Side-chain replacements in a minibinder against a Bacteroidota DNA repair protein

The target, a DNA repair protein from Bacteroidota or possibly one domain of it, has the sequence MEKRLSLETLNNVAEIEIVYRKKVNCKVSERPQVTSSADTYEILMHYWNQDKIELLEEFKVLFLSRSNRVLQIIPLSQGGVTGTVADPRLILATALKVNACQLILTHNHPSGSLKPSRADEELTQRIKSAAAYHDIRLLDHLIVSSEGYYSFADEGNL

The starting design, an 89-residue minibinder, has the sequence SARDERLLREIEEHFARAEEYYARGEDRRVVREGARVLHAAAELEDDGARSEALSRLFAMLGRVLSEKPPGEARRLADLFVEFLSALSQ

Backbone model:
Amino acid sequence: MEKRLSLETLNNVAEIEIVYRKKVNCKVSERPQVTSSADTYEILMHYWNQDKIELLEEFKVLFLSRSNRVLQIIPLSQGGVTGTVADPRLILATALKVNACQLILTHNHPSGSLKPSRADEELTQRIKSAAAYHDIRLLDHLIVSSEGYYSFADEGNL
Amino acid sequence: SARDERLLREIEEHFARAEEYYARGEDRRVVREGARVLHAAAELEDDGARSEALSRLFAMLGRVLSEKPPGEARRLADLFVEFLSALSQ
Repeated sequence: MEKRLSLETLNNVAEIEIVYRKKVNCKVSERPQVTSSADTYEILMHYWNQDKIELLEEFKVLFLSRSNRVLQIIPLSQGGVTGTVADPRLILATALKVNACQLILTHNHPSGSLKPSRADEELTQRIKSAAAYHDIRLLDHLIVSSEGYYSFADEGNL
Repeated sequence: SARDERLLREIEEHFARAEEYYARGEDRRVVREGARVLHAAAELEDDGARSEALSRLFAMLGRVLSEKPPGEARRLADLFVEFLSALSQ
């Protein structure tokens, strides 16, 4: 225990600070409502740690209500989609338990590139297919940078 | 509410046990405690508290699974679902 900070403690500090700074704990009527990819990007830039967006690749999932209000923004991994954190089983088990009706996937490219990788495309399709069997809709996958975004939905690749 | 306060104490105990198991390399027990966290967090009425617990849970599971070869990570993810299902019975 003494040689490493607990996994829980390290993660709690980073994610708690992000959550508190982004005001995730607010009334339902005050939750942002998504109507477009531009709305999603604006919400994400408000909640994303701007100190890390150009330094570290982070994957996140947004859980949304049936009325497209963002319920939670959940970090999935650092270092890309090839990790096991983006496992469809974990994401969908959680979505079902918390009654999320819709999902948005998102991650940043520290380089500023908005070009999806083959891995991004494959993950998107895996999550979309898995979610559909549970009547959960994958609304979009956004690749973001400090200067803009790429939307799978807008580009016809969802 | 008093119910959410009880659930949050349970969640913190599960995280504390997971931390101890993680330090010992007992990954199956970390995942089991993770399933218990999700089970309790889903019952929270406070959206912010639920989001915080879920964020902590995914961070914990992500770290554990990312340290394993893909095959072992998949088995641990399957085990998480199995533990979660067992809690519903």

The site comprises a target strand from L71 to P75, the loop after it, and a helix bearing R89, L90, I91, T94 and K97. The binder's third helix lies along the strand, with F58 reaching across to the target helix, which the binder's second and fourth helices also meet. All structures and binding outcomes here are computed, and none has been measured. Each mutant is compared with the template, the best design up to that point.

When A77G+V81P is introduced into the starting design, predicted binding is essentially unchanged. Binder A77 loses its contact with target L90, and position 81 its marginal one with R89. The pose shifts, however, and binder F80, F83 and L87 find new contacts that may compensate. The template is retained.

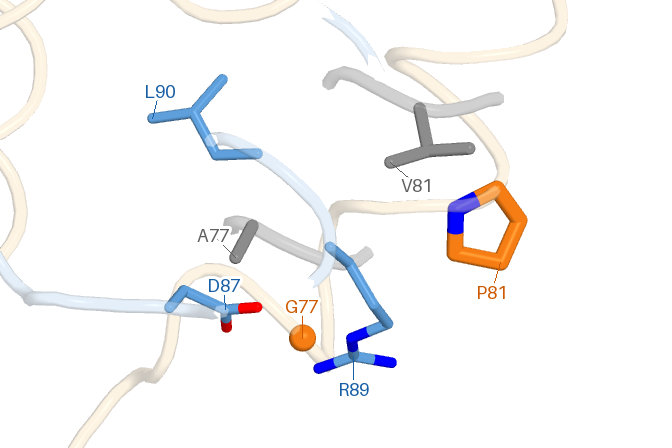
A77G+V81P near target D87, R89 and L90, with old side chains gray, new ones orange and target residues blue. Each close-up shows one of several predicted models, with close polar atoms joined by dashes; the text counts only contacts that most of the models share.

Under D47F+S51N, the predicted affinity moves upward. In a shifted pose, binder F47 rests against target R31, which the aspartate only grazed. N51 keeps the serine's contact with target Q72 and adds backbone-mediated hydrogen bonds with Q72 and I73. An amide suits the edge of a strand, but either replacement could account for the gain. This mutant becomes the template.

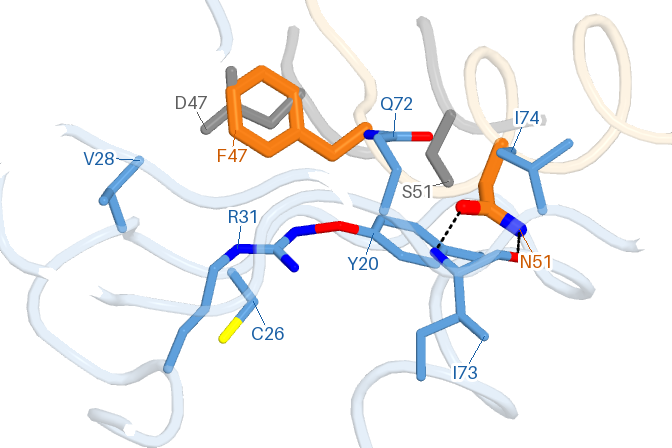
D47F+S51N with target R31, Q72, I73 and I74.

If L38D+N51L is made, predicted binding goes down sharply, and no reliable pose emerges. Binder L38 had lain against target T94 and K97, where a carboxylate may be costly to bury, and leucine cannot reproduce the side-chain hydrogen bonding of N51. Both are plausible causes, and neither replacement is kept.

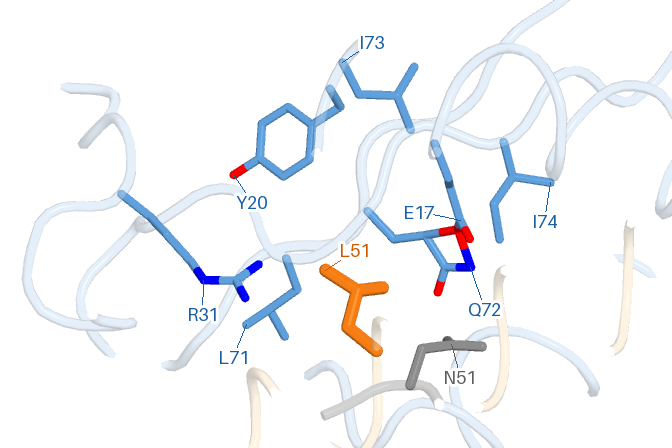
N51L beside target L71, Q72, I73 and I74.

Against the template, G48N+A77Y loses heavily on predicted affinity. Binder G48 had no stable contact, while A77 sat against target R89. A tyrosine may be too large there, but the complex is too uncertain to show this or to exclude a role for N48. The pair is discarded.

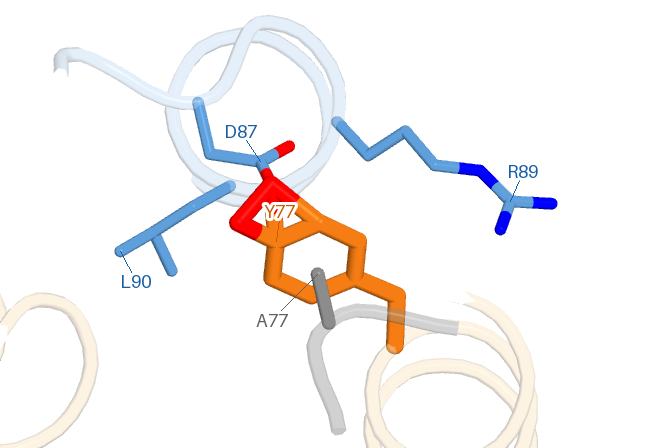
A77Y near target D87, R89 and L90.

N51Q+R74D is predicted to be a better binder than the template. Binder R74 had placed a positive charge beside target R89, whereas D74 forms a salt bridge and a backbone hydrogen bond with it. Q51 retains the bond to the target's I73 backbone, and binder F47 gains contact with V24. Turning repulsion into attraction is the likeliest explanation, although it is not isolated. Both replacements enter the template.

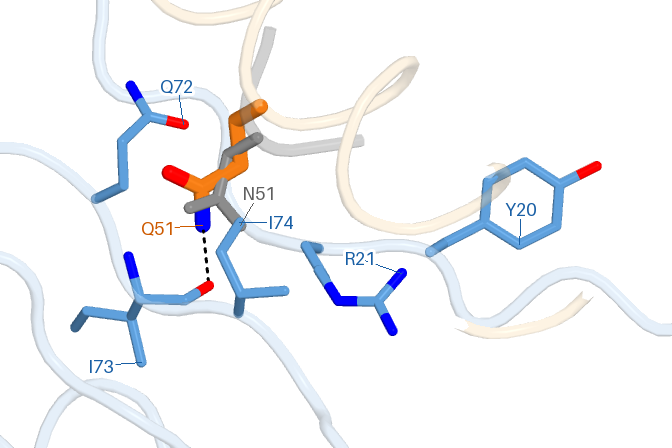
N51Q beside target Q72, I73 and I74.

Versus this template, F47Q+V81A is expected to bind far worse. Binder F47 had covered target V24, R31, L71 and Q72, and the glutamine offers only a hydrogen bond to Q72. Position 81 gives up just a faint contact with R89, so the lost nonpolar packing is the more probable cause. The template stands.

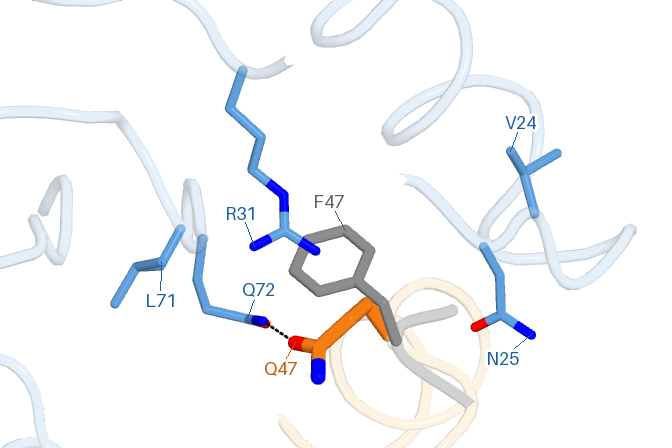
F47Q among target V24, R31, L71 and Q72.

When D78Y is introduced, predicted binding is weakened. The salt bridge from binder D78 to target R89 gives way to a glancing tyrosine contact, and binder A77 also loses touch with that arginine. This single replacement suggests that the negative charge is useful, and D78 stays.

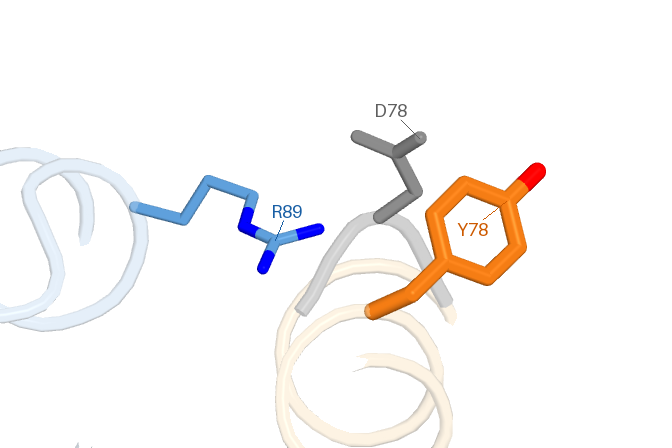
D78Y next to target R89.

Under F80M+S88F, the computed affinity moves steeply downward, leaving no dependable pose. Binder F80 had packed against target L90, and S88 had hydrogen-bonded to K97. The mutant removes both an aromatic ring from a nonpolar contact and a hydroxyl from a polar one, so the cause is unresolved. It is set aside.

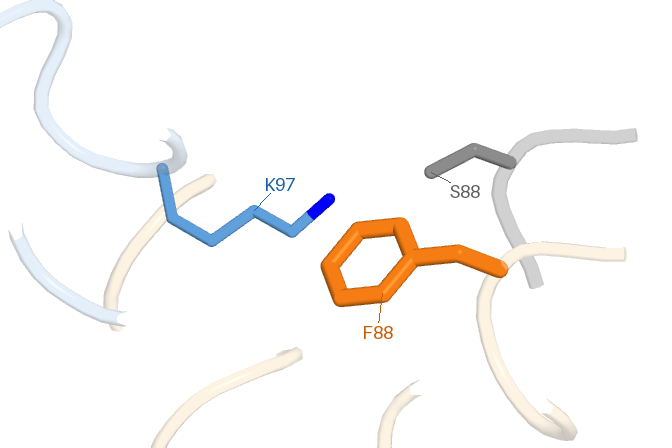
S88F next to target K97.

If F47M is made, predicted binding stays about level. Methionine keeps only the contact with target R31, while binder Q51 gains one with Q72. A sizeable nonpolar side chain thus appears sufficient at 47, even without a ring. F47 remains in the template.

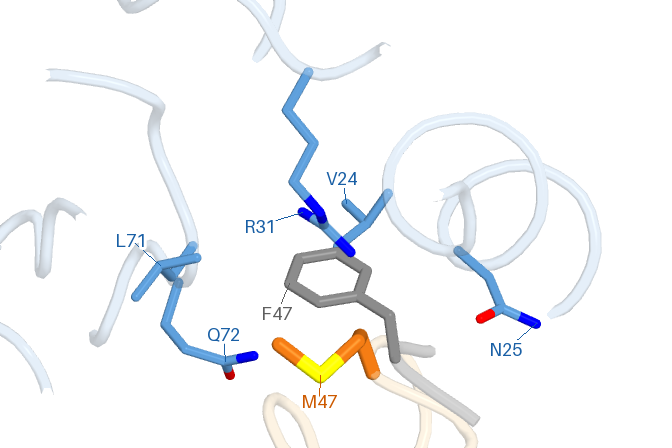
F47M among target V24, R31, L71 and Q72.

Against the template, L65M roughly ties on predicted affinity. Both binder side chains lie against target L90, as might be expected of nonpolar residues of similar size. The leucine is kept.

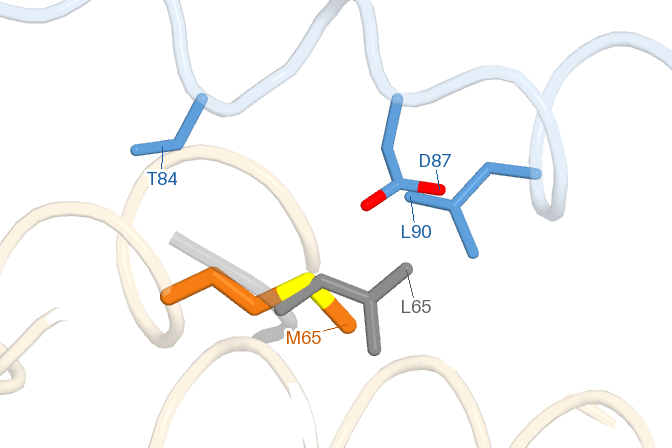
L65M near target T84, D87 and L90.

D46H+L65Y is modelled as a much worse binder than the template. Binder position 46, in a loop, trades a faint contact with target N25 for packing against K23. Y65 leaves target L90 and only brushes D87. Since methionine is tolerated at 65, the bulkier, more polar tyrosine may fit poorly, though H46 could also contribute. Neither is adopted.

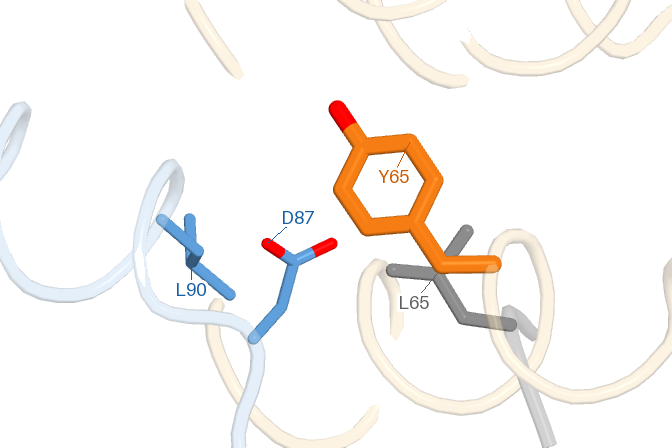
L65Y near target D87 and L90.

Versus the template, L38F+F80H is predicted to bind far worse, and its placement is uncertain. A ring at binder position 38 may crowd target T94 and K97, while histidine at 80 is a more polar partner for L90 than phenylalanine. These effects cannot be separated, and the template is unchanged.

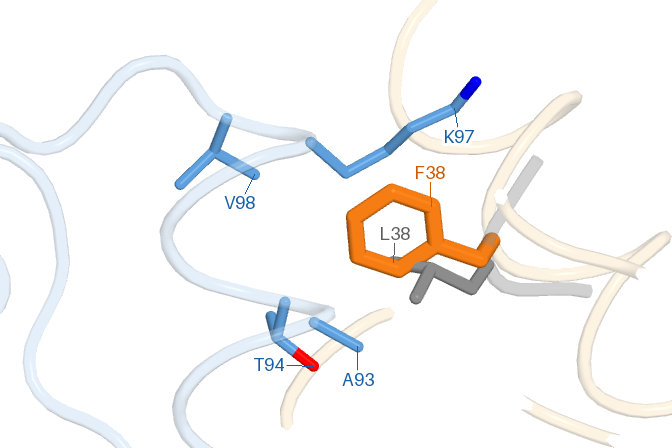
L38F, with the variant laid onto the earlier design's pose, near target A93, T94, K97 and V98.

When L54N is introduced, predicted binding is greatly weakened. Binder L54 had packed against target I74 and T94. Asparagine keeps I74 and hydrogen-bonds to Q72, but loses T94, and binder F58 loses I91. The new bond evidently does not repay the disruption of this nonpolar cluster, so L54 is retained.

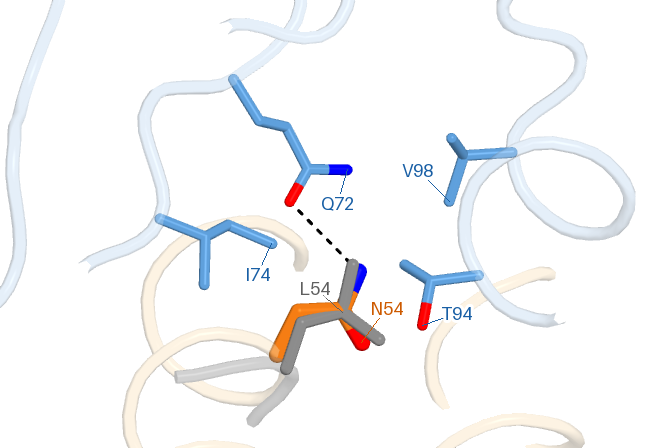
L54N among target Q72, I74, T94 and V98.

Under A42W+G48Q, the predicted affinity moves far downward, with no credible pose. Binder A42 had fitted against target K97, and G48 had only skimmed V24 and N25. Tryptophan may not fit at 42, but this is also the second large loss involving an amide at 48, so either position may need to be small. The mutant is dropped.

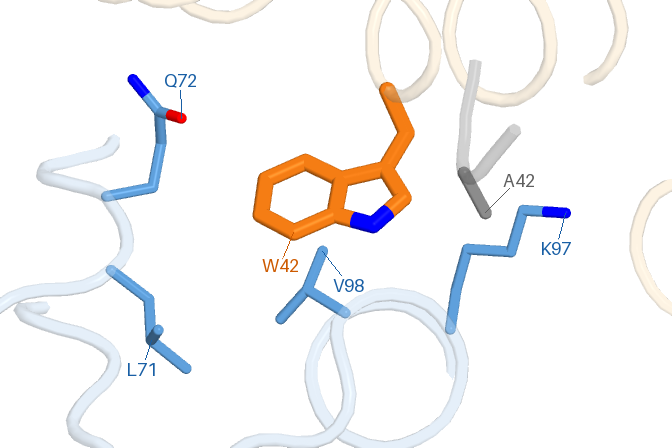
A42W near target L71, Q72, K97 and V98.

If R50Q is made, predicted binding goes up. Binder R50 had sat near the like-charged target R31, whereas the neutral glutamine packs against Q72 and hydrogen-bonds to it. Binder F47 gains a backbone hydrogen bond with Q72 and L38 reaches A93, although L65 leaves L90. Relieved repulsion and a new polar contact probably both help. This mutant becomes the template.

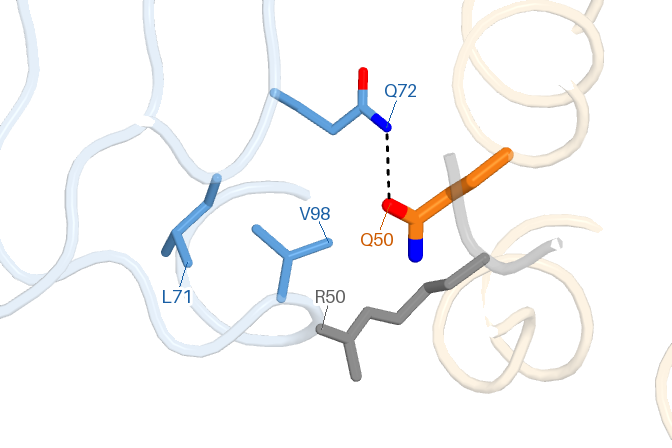
R50Q near target L71, Q72 and V98.

Against this template, F47R loses heavily on predicted affinity. The arginine puts a positive charge beside target R31 again, and the contacts of binder F47 with Q72 disappear. The pose shifts, parting binder Q50 from Q72 and L38 from A93. Repulsion and lost packing are both likely contributors, and F47 is kept.

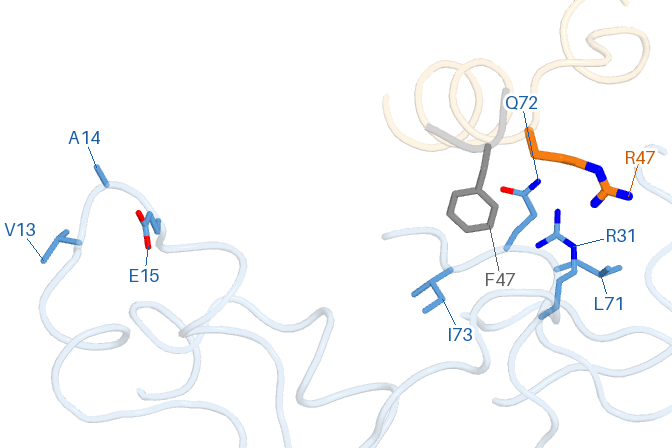
F47R near target R31, L71, Q72 and I73.

The best design overall carries D47F+R50Q+S51Q+R74D. It is predicted to bind far better than the start, with a confidently modelled interface, and its sequence is SARDERLLREIEEHFARAEEYYARGEDRRVVREGARVLHAAAELEDFGAQQEALSRLFAMLGRVLSEKPPGEADRLADLFVEFLSALSQ

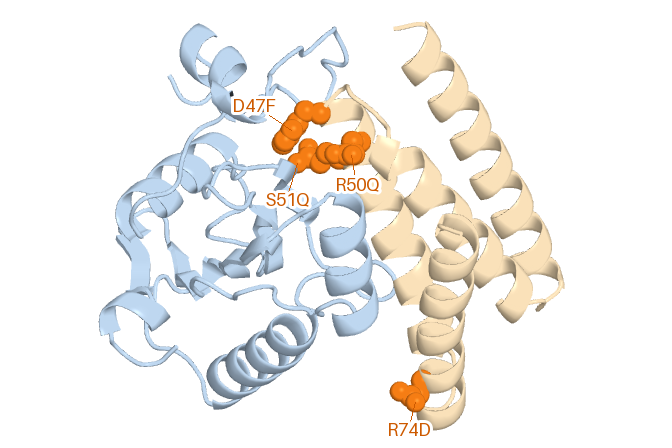
The final complex, with the target pale blue, the binder pale orange and side chains that differ from the start as orange spheres.

For this target, the predictions favor a nonpolar center flanked by matched polar groups. Binder L54 and F58 cover the surface around target I74 and T94, with F58 and F80 reaching L90. Of these, only L54 is tested alone, and F58 is never varied. Along the target strand, the preferred arrangement is a large nonpolar residue at binder 47, phenylalanine or methionine, with glutamines at 50 and 51 bonding to Q72 and the I73 backbone. Opposite target R89, acidic residues are favored at binder 74 and 78.

The predictions chiefly disfavor positive charge near target R31 or R89 and polar substitutes for nonpolar packing at binder 47 and 54. On the weaker evidence of paired replacements, they also favor keeping binder L38 and F80, leucine or methionine at 65, and small residues at 42, 48, 77 and 88.